# Supplementary Note: Nanobody Variants Against a Bacillaceae Single-Stranded DNA-Binding Protein

The target is a single-stranded DNA-binding protein from Bacillaceae, and the binder is a nanobody; both are numbered sequentially along the chains shown, not by an antibody scheme.

Target sequence: MNQVVLKGRVVADLEMRFTPGGKGVISGTLAVQRRFKNQDGNYDADFIDFVQWGEKPAEILSKYVSKGDELTIAGEMRTRIYENNEGRKVKVTECHVEKFDLPSKPKSQGNQNDNSQSDSGYDDPFGGGAINISSDDLPF

Starting nanobody, the first template: QVQLQESGGGLVQPGGSLRLSCAASGTTVRSNSMGWYRQAPGKERELVASITIKGRISYAESVEGRFTISRDNVKNTLYLQMNSLKPEDTAMYYCRDYFNQSWGQGTQVTVSS

This is the structural model for those sequences.
Amino acid sequence: MNQVVLKGRVVADLEMRFTPGGKGVISGTLAVQRRFKNQDGNYDADFIDFVQWGEKPAEILSKYVSKGDELTIAGEMRTRIYENNEGRKVKVTECHVEKFDLPSKPKSQGNQNDNSQSDSGYDDPFGGGAINISSDDLPF
Amino acid sequence: QVQLQESGGGLVQPGGSLRLSCAASGTTVRSNSMGWYRQAPGKERELVASITIKGRISYAESVEGRFTISRDNVKNTLYLQMNSLKPEDTAMYYCRDYFNQSWGQGTQVTVSS
Repeated sequence: MNQVVLKGRVVADLEMRFTPGGKGVISGTLAVQRRFKNQDGNYDADFIDFVQWGEKPAEILSKYVSKGDELTIAGEMRTRIYENNEGRKVKVTECHVEKFDLPSKPKSQGNQNDNSQSDSGYDDPFGGGAINISSDDLPF
Repeated sequence: QVQLQESGGGLVQPGGSLRLSCAASGTTVRSNSMGWYRQAPGKERELVASITIKGRISYAESVEGRFTISRDNVKNTLYLQMNSLKPEDTAMYYCRDYFNQSWGQGTQVTVSS
């Protein structure tokens, strides 16, 4: 049995891509907050990669889910291995999405009415301290 | 009801140009990712070019540098400008709306001496 349900915040905007064979796919990362505070009194987050195959579901995610939005996904965890620039094999674990629930506040992302909370400009919407510089510089 | 109507196909000599149009109704070309596909006789339908909601454009390797996808939001129309046409580009060309999973009826492009 291989099944996972994740609820978290999307780290970056989502955009559909097409394989050479013409299949649509969208991928992203959820920041899933841990249940308990760390030693500094903050909540750490786990960054869990996900992939959604299919043009229709990918288009829906691209259309309705923006950076910083909450997203619930259900699917199975799968692994793949690739070789990095240093010749080392790197294991990647991703949630292959079977089902998702859209965020509860879907309509504001197309407007500039989102107000000052996004005043940082291009920065991630995770003002929380649990997600740090290492997420922006993801070494994988 | 989404409808996609392609036009602009025809017979052209190698090296020639054509512009395909896909007029949309019941949907908005600006709001959805759109694509052009083609199908030669006896082959599977293949992606030629796509444009996402956010404007990301992708081309099949065989047409990159020769074809240009674009859209006109006022006319609600998707375009494929095809330059330097080759006999291998001969196919039925289809427009697709990815959100609605809709196809047009197709327009024939024939490139021959």

The structures and the rankings below were all computed; no binding was measured.

## I53V

The first candidate carried the mutation I53V in CDR2. It was predicted to bind more weakly than the template, which was kept. In the template, I53 packed against E59 and K63, both on a target helix. V53 rested on S62 of the same helix instead, and the neighboring binder residue T52 no longer packed against E15, a target loop residue. Valine is as nonpolar as isoleucine but smaller, so the likely reason is that it filled less of the space beside the helix.

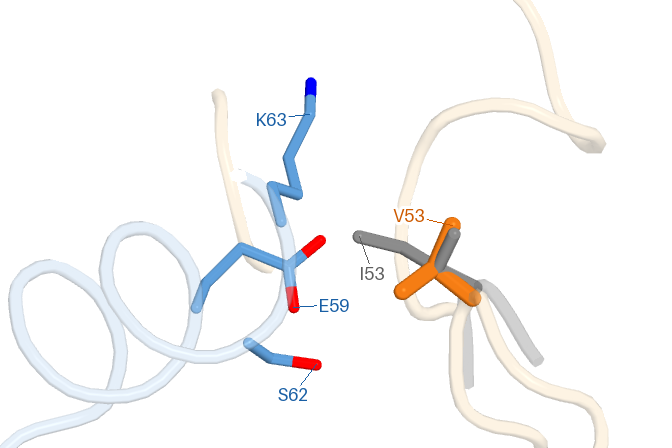
Close-up of I53V, with the old side chain in gray, the new one in orange, and target residues E59, S62 and K63 in blue. Each close-up shows one of several predicted models, with close polar atoms joined by dashes; the text counts only contacts that most of the models share.

## F99Y

F99Y changed an aromatic residue in CDR3. Computed binding stayed about level with the template, and the mutation was not carried forward. F99 lay along the target helix, packing against E59, I60 and K63, while its backbone hydrogen-bonded to K56. Y99 kept all of this and also reached Y64. Tyrosine is phenylalanine with an added hydroxyl, so the shared aromatic ring probably accounts for the similar result.

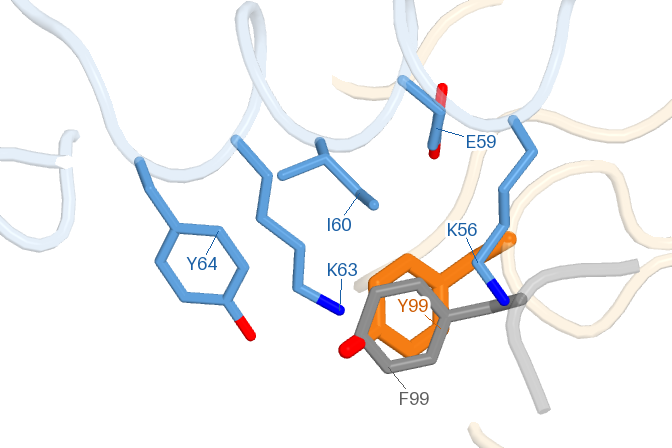
Close-up of F99Y with target residues K56, E59, I60, K63 and Y64.

## S50G

The next candidate, S50G, removed the side chain at a CDR2 position facing F18, on a target strand. Its computed binding went down, and the template stayed as it was. S50 had packed against F18, whereas G50 made only marginal contact with it. Other parts of the binder partly compensated: Y37 formed a hydrogen bond to the backbone of G22, T52 packed against F18, and R56 was no longer close to the like-charged R17. These changes did not rescue the prediction, perhaps because glycine has no side chain to cover the aromatic F18.

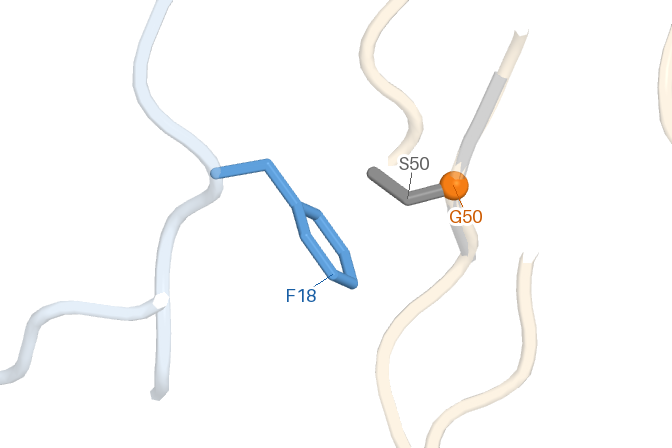
Close-up of S50G beside target residue F18, with the old binder laid onto the new pose.

## R56H

R56H replaced a long, positively charged CDR2 side chain with a shorter one that is mostly neutral at physiological pH. The candidate was predicted to bind more weakly, so R56 was retained. R56 had packed against E15 and R17, despite sharing a positive charge with the latter. H56 still packed against E15 but not R17. Y37 gained packing and a backbone hydrogen bond at G22, while F99, elsewhere in the interface, lost its backbone hydrogen bond to K56. A plausible reason for the weaker prediction is histidine's shorter reach across this patch of the target.

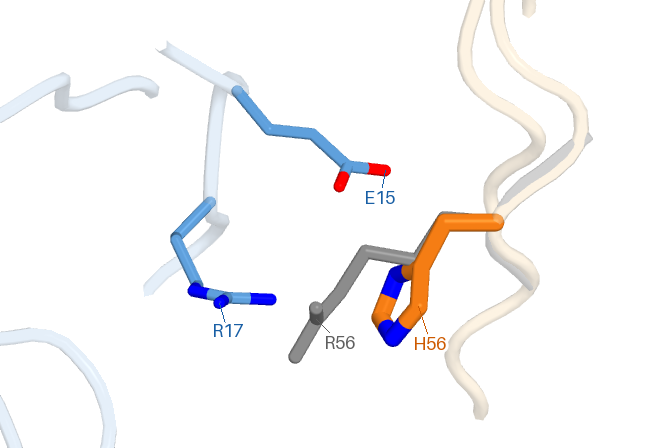
Close-up of R56H with target residues E15 and R17, the old binder laid onto the new pose.

## K54D

K54D reversed the charge of another CDR2 residue. Computed binding fell sharply, and the mutation was dropped. In the template, the K54 side chain hydrogen-bonded to the backbone of L14, in a target loop that also contains the acidic residues D13 and E15. The model could not place the D54 candidate with confidence, so there are no reliable new contacts to compare. The charge offers a reasonable inference: a negative side chain is poorly suited to a loop that is itself acidic.

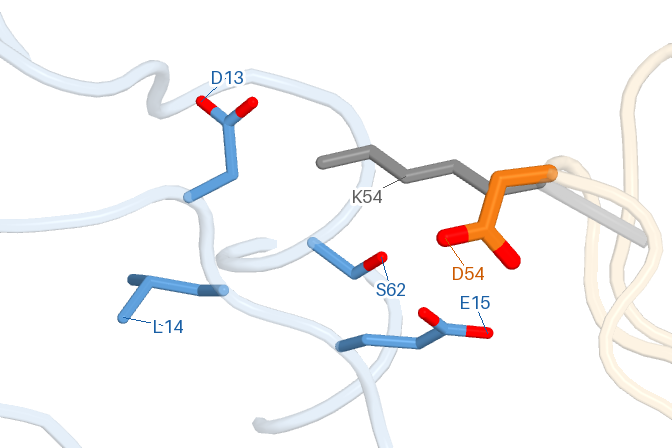
Close-up of K54D with target residues D13, L14, E15 and S62, the variant laid onto the earlier design's pose.

## S50Y

S50Y returned to the CDR2 position facing F18, this time with a large aromatic side chain. The candidate was predicted to bind more weakly than the template, which still carried S50. Taken alone, the local contacts looked richer: Y50 packed against R17 and F18, and its side chain hydrogen-bonded to the backbone of F18. S33 also came to pack on F18, and T52 on M16. In exchange, L47 lost its packing against G22, and Y98 lost its packing against M16. Tyrosine's bulk may have cost the neighboring residues more than its own contacts returned.

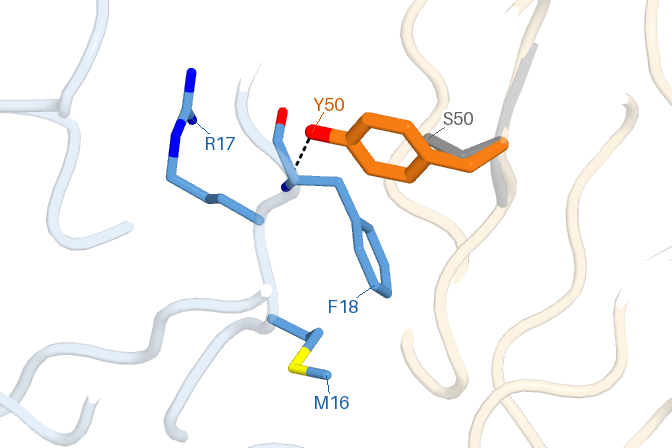
Close-up of S50Y with target residues M16, R17 and F18, the old binder laid onto the new pose.

## R56E

R56E put a negative charge where the template had a positive one. Its computed binding was far weaker, and R56 stayed in place. The arginine had packed against both E15 and R17, target residues of opposite charge. No trustworthy arrangement emerged for E56, so its actual contacts are unknown. Repulsion from E15 is a likely contributor, although the nearby R17 might have been expected to offset some of it.

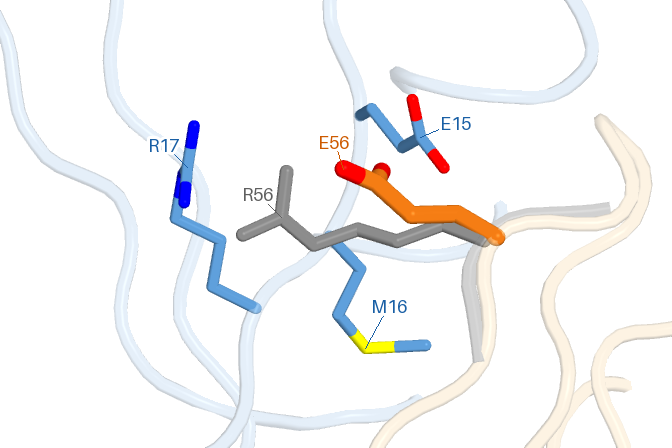
Close-up of R56E with target residues E15, M16 and R17, the variant laid onto the earlier design's pose.

## S31T

S31T added a methyl group to a small polar residue in CDR1. The candidate was predicted to bind about as well as the template, and S31 was kept. The relevant contact was a hydrogen bond from the backbone of residue 31 to K63 on the target helix, and it was present both before and after the change. Since the backbone rather than the side chain makes this bond, a modest change in side-chain size would be expected to matter little.

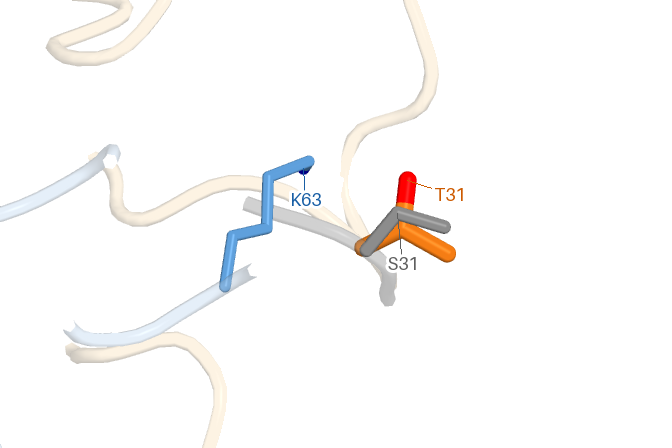
Close-up of S31T with target residue K63.

## S50P

S50P placed a compact, nonpolar ring at the CDR2 position facing F18. This candidate was predicted to bind more tightly than the template and replaced it, so the candidates that follow carry P50. The listed contact at this position did not change in kind: S50 had packed against F18, and so did P50. The contacts alone therefore do not explain the gain. One inference is that proline offers F18 a less polar surface than serine, without the bulk of tyrosine.

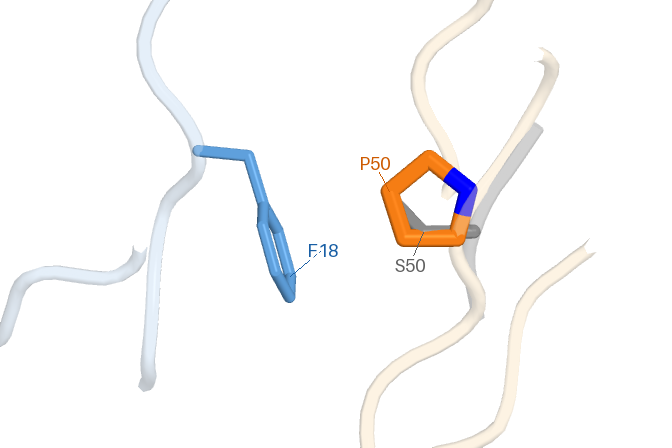
Close-up of S50P with target residue F18, the old binder laid onto the new pose.

## F99Y on the P50 template

F99Y was then tried in the P50 background. Once again there was little to separate the candidate from its template in computed binding, and F99 was retained. In this template, F99 already packed against Y64 as well as E59, I60 and K63, with its backbone hydrogen-bonded to K56. Y99 preserved those contacts and added a side-chain hydrogen bond to Y64. That extra bond brought no clear predicted benefit; the contacts do not show why.

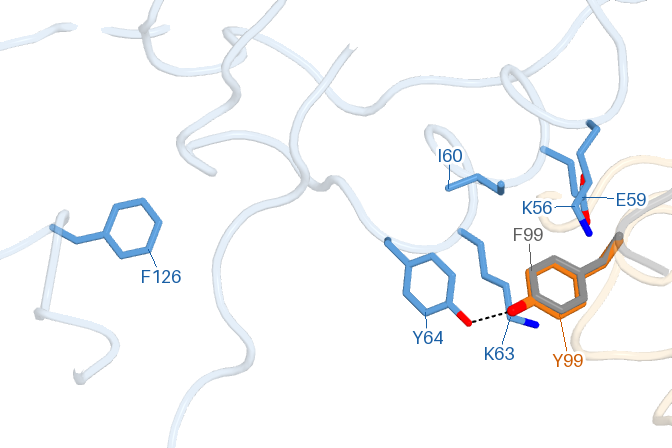
Close-up of F99Y in the P50 background, with target residues K56, E59, I60, K63, Y64 and F126.

## I53T

I53T replaced the nonpolar CDR2 residue beside the target helix with a smaller, more polar one. The predicted result was weaker binding, and the template kept I53. The isoleucine had packed against E59 and K63, but T53 made only slight contact with E59 and S62. Threonine is both smaller and more polar than isoleucine, and either property could account for the thinner packing. The earlier valine candidate, which was nonpolar but also smaller, suggests that size matters here.

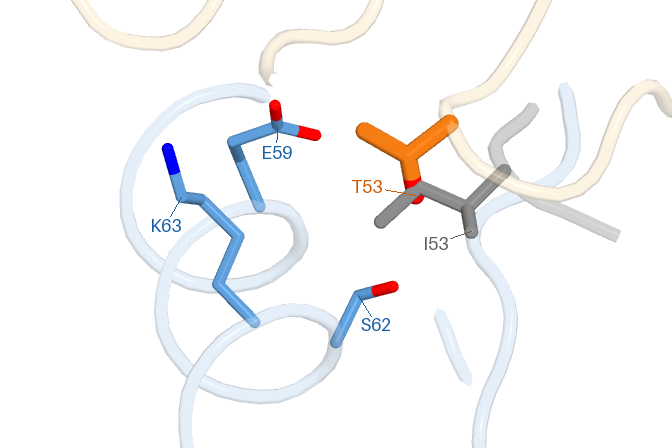
Close-up of I53T with target residues E59, S62 and K63.

## S33R

S33R exchanged a small CDR1 residue for a long, positively charged one. Computed binding dropped by a large margin, and the mutation was not kept. S33 was hydrogen-bonded to the helix residue E59 through both its backbone and its side chain. The model gave no dependable placement for the R33 candidate, so the fate of those bonds cannot be read from it. An arginine might be expected to attract the acidic E59, which makes its size the more likely problem.

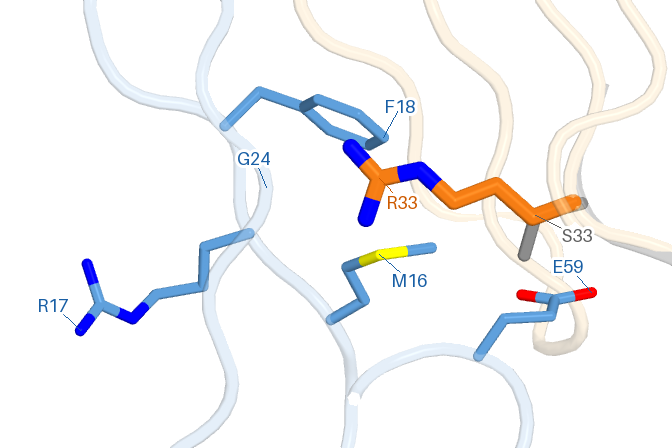
Close-up of S33R with target residues M16, R17, F18, G24 and E59, the variant laid onto the earlier design's pose.

## Q101E

Q101E changed a neutral CDR3 side chain into a negatively charged one of nearly the same size. The candidate was predicted to bind more tightly, and it became the new template, carrying both P50 and E101. Q101 had packed against K56 on the target helix. E101 kept that packing and added a salt bridge to the same lysine. The change was not free of cost, since a salt bridge between the binder's R96 and the target's E55 disappeared. On balance, pairing opposite charges at K56 is the most direct explanation for the predicted gain.

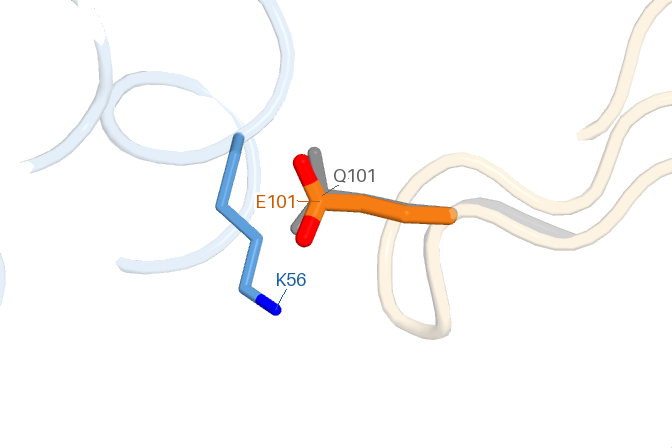
Close-up of Q101E with target residue K56, the old binder laid onto the new pose.

## S33E

S33E brought a negative charge to the CDR1 position bonded to E59. This candidate was predicted to bind far more weakly, leaving S33 in the template. As before, the serine made backbone and side-chain hydrogen bonds to E59, and the model reached no confident arrangement for its replacement. Repulsion between E33 and E59 may have contributed. It cannot be the whole account of this position, however, because the positively charged arginine also fared very badly; both replacements are much larger than serine.

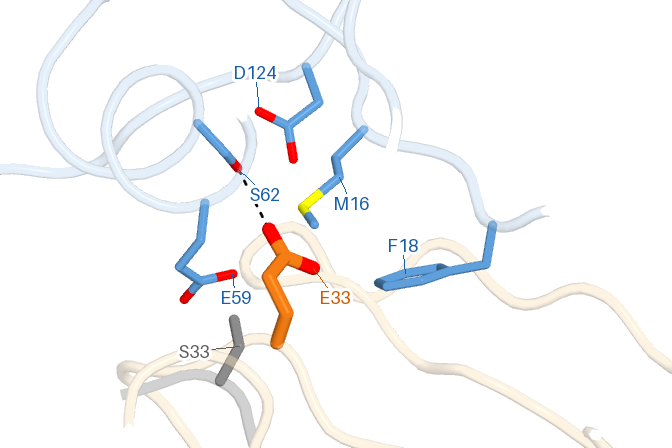
Close-up of S33E with target residues M16, F18, E59, S62 and D124.

## F99Y on the P50 and E101 template

F99Y was tested against the template that now included E101. Computed binding was again about the same, and the phenylalanine stayed. F99 packed against E59, I60, K63 and Y64, and its backbone hydrogen-bonded to K56. Y99 kept the backbone bond but packed against K56, E59 and K63, without the listed contacts to I60 and Y64. The details thus varied between backgrounds while the outcome did not, which fits the idea that an aromatic ring is the main requirement.

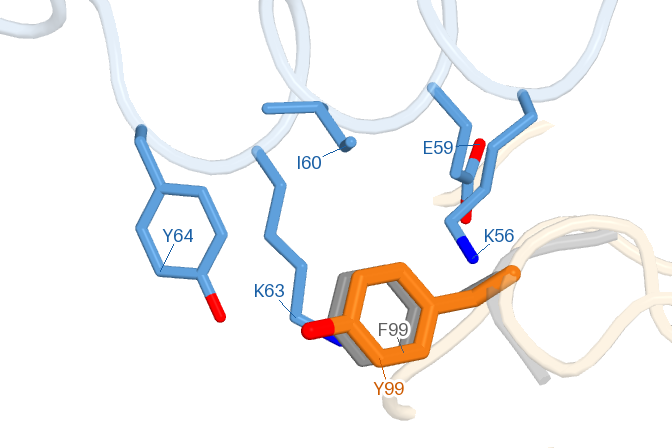
Close-up of F99Y in the P50 and E101 background, with target residues K56, E59, I60, K63 and Y64.

## S58Q

S58Q lengthened a polar side chain near the end of CDR2. The candidate was predicted to bind about as tightly as the template and was not carried forward. S58 had made only slight contact with F18, whereas Q58 packed against it and hydrogen-bonded to its backbone. T52 also gained packing against E15, but R56 lost its salt bridge to that same residue. The new contacts at F18 may have been offset by this loss of charge pairing.

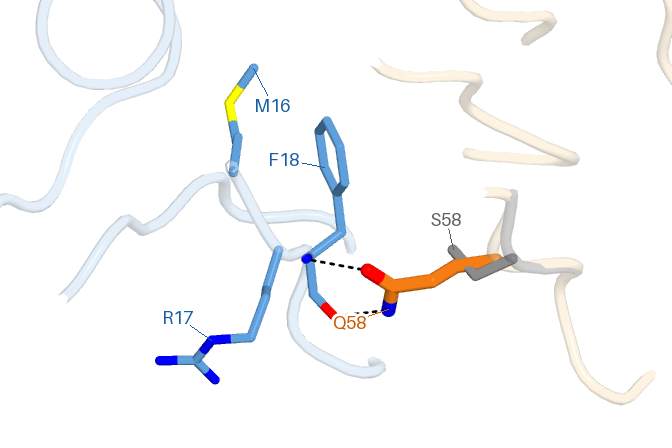
Close-up of S58Q with target residues M16, R17 and F18, the old binder laid onto the new pose.

## The final design

The best design overall was the template carrying S50P and Q101E. It was predicted to bind far more tightly than the starting nanobody, with a confidently modelled interface.

Final nanobody: QVQLQESGGGLVQPGGSLRLSCAASGTTVRSNSMGWYRQAPGKERELVAPITIKGRISYAESVEGRFTISRDNVKNTLYLQMNSLKPEDTAMYYCRDYFNESWGQGTQVTVSS

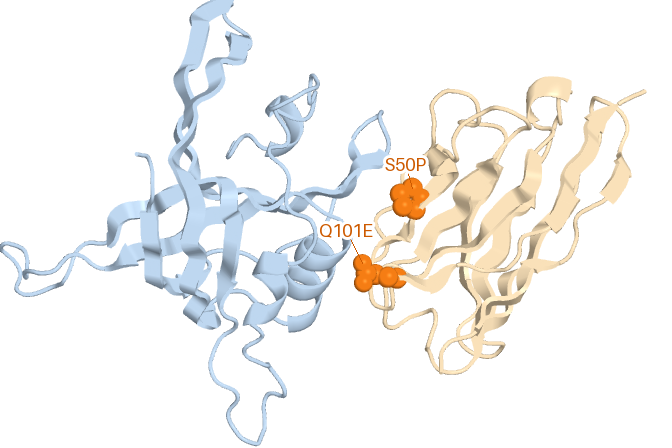
The whole final complex, with the target in pale blue, the binder in pale orange, and the side chains that differ from the start shown as orange spheres.

## What this target wants from a binder

The predictions favor a binder that lies along the target helix from E55 to Y64 while also covering F18 and the acidic loop around E15.

At the helix, position 53 favors a nonpolar side chain as large as isoleucine; both smaller replacements, valine and threonine, were predicted to be worse. Position 99 favors an aromatic residue, with phenylalanine and tyrosine nearly interchangeable in every background tried. Position 101 favors a negative charge that can pair with K56. Position 33 favors a small residue such as serine, which hydrogen-bonds to E59; large charged side chains of either sign should be avoided there. Position 31 tolerates serine or threonine, as its contact with K63 comes from the backbone.

At F18, position 50 favors a compact, nonpolar proline. Glycine offered too little contact, and tyrosine came with losses nearby, although why proline surpassed serine remains uncertain. Position 58 can gain contact with F18 without a clear predicted benefit.

Near the acidic loop, the predictions favor keeping the positive charges of K54 and R56. Acidic replacements were strongly disfavored at both positions, and histidine was also worse at position 56. The broader lesson is to judge a mutation by the whole interface: several candidates gained contacts in one place, lost them in another, and showed no predicted improvement.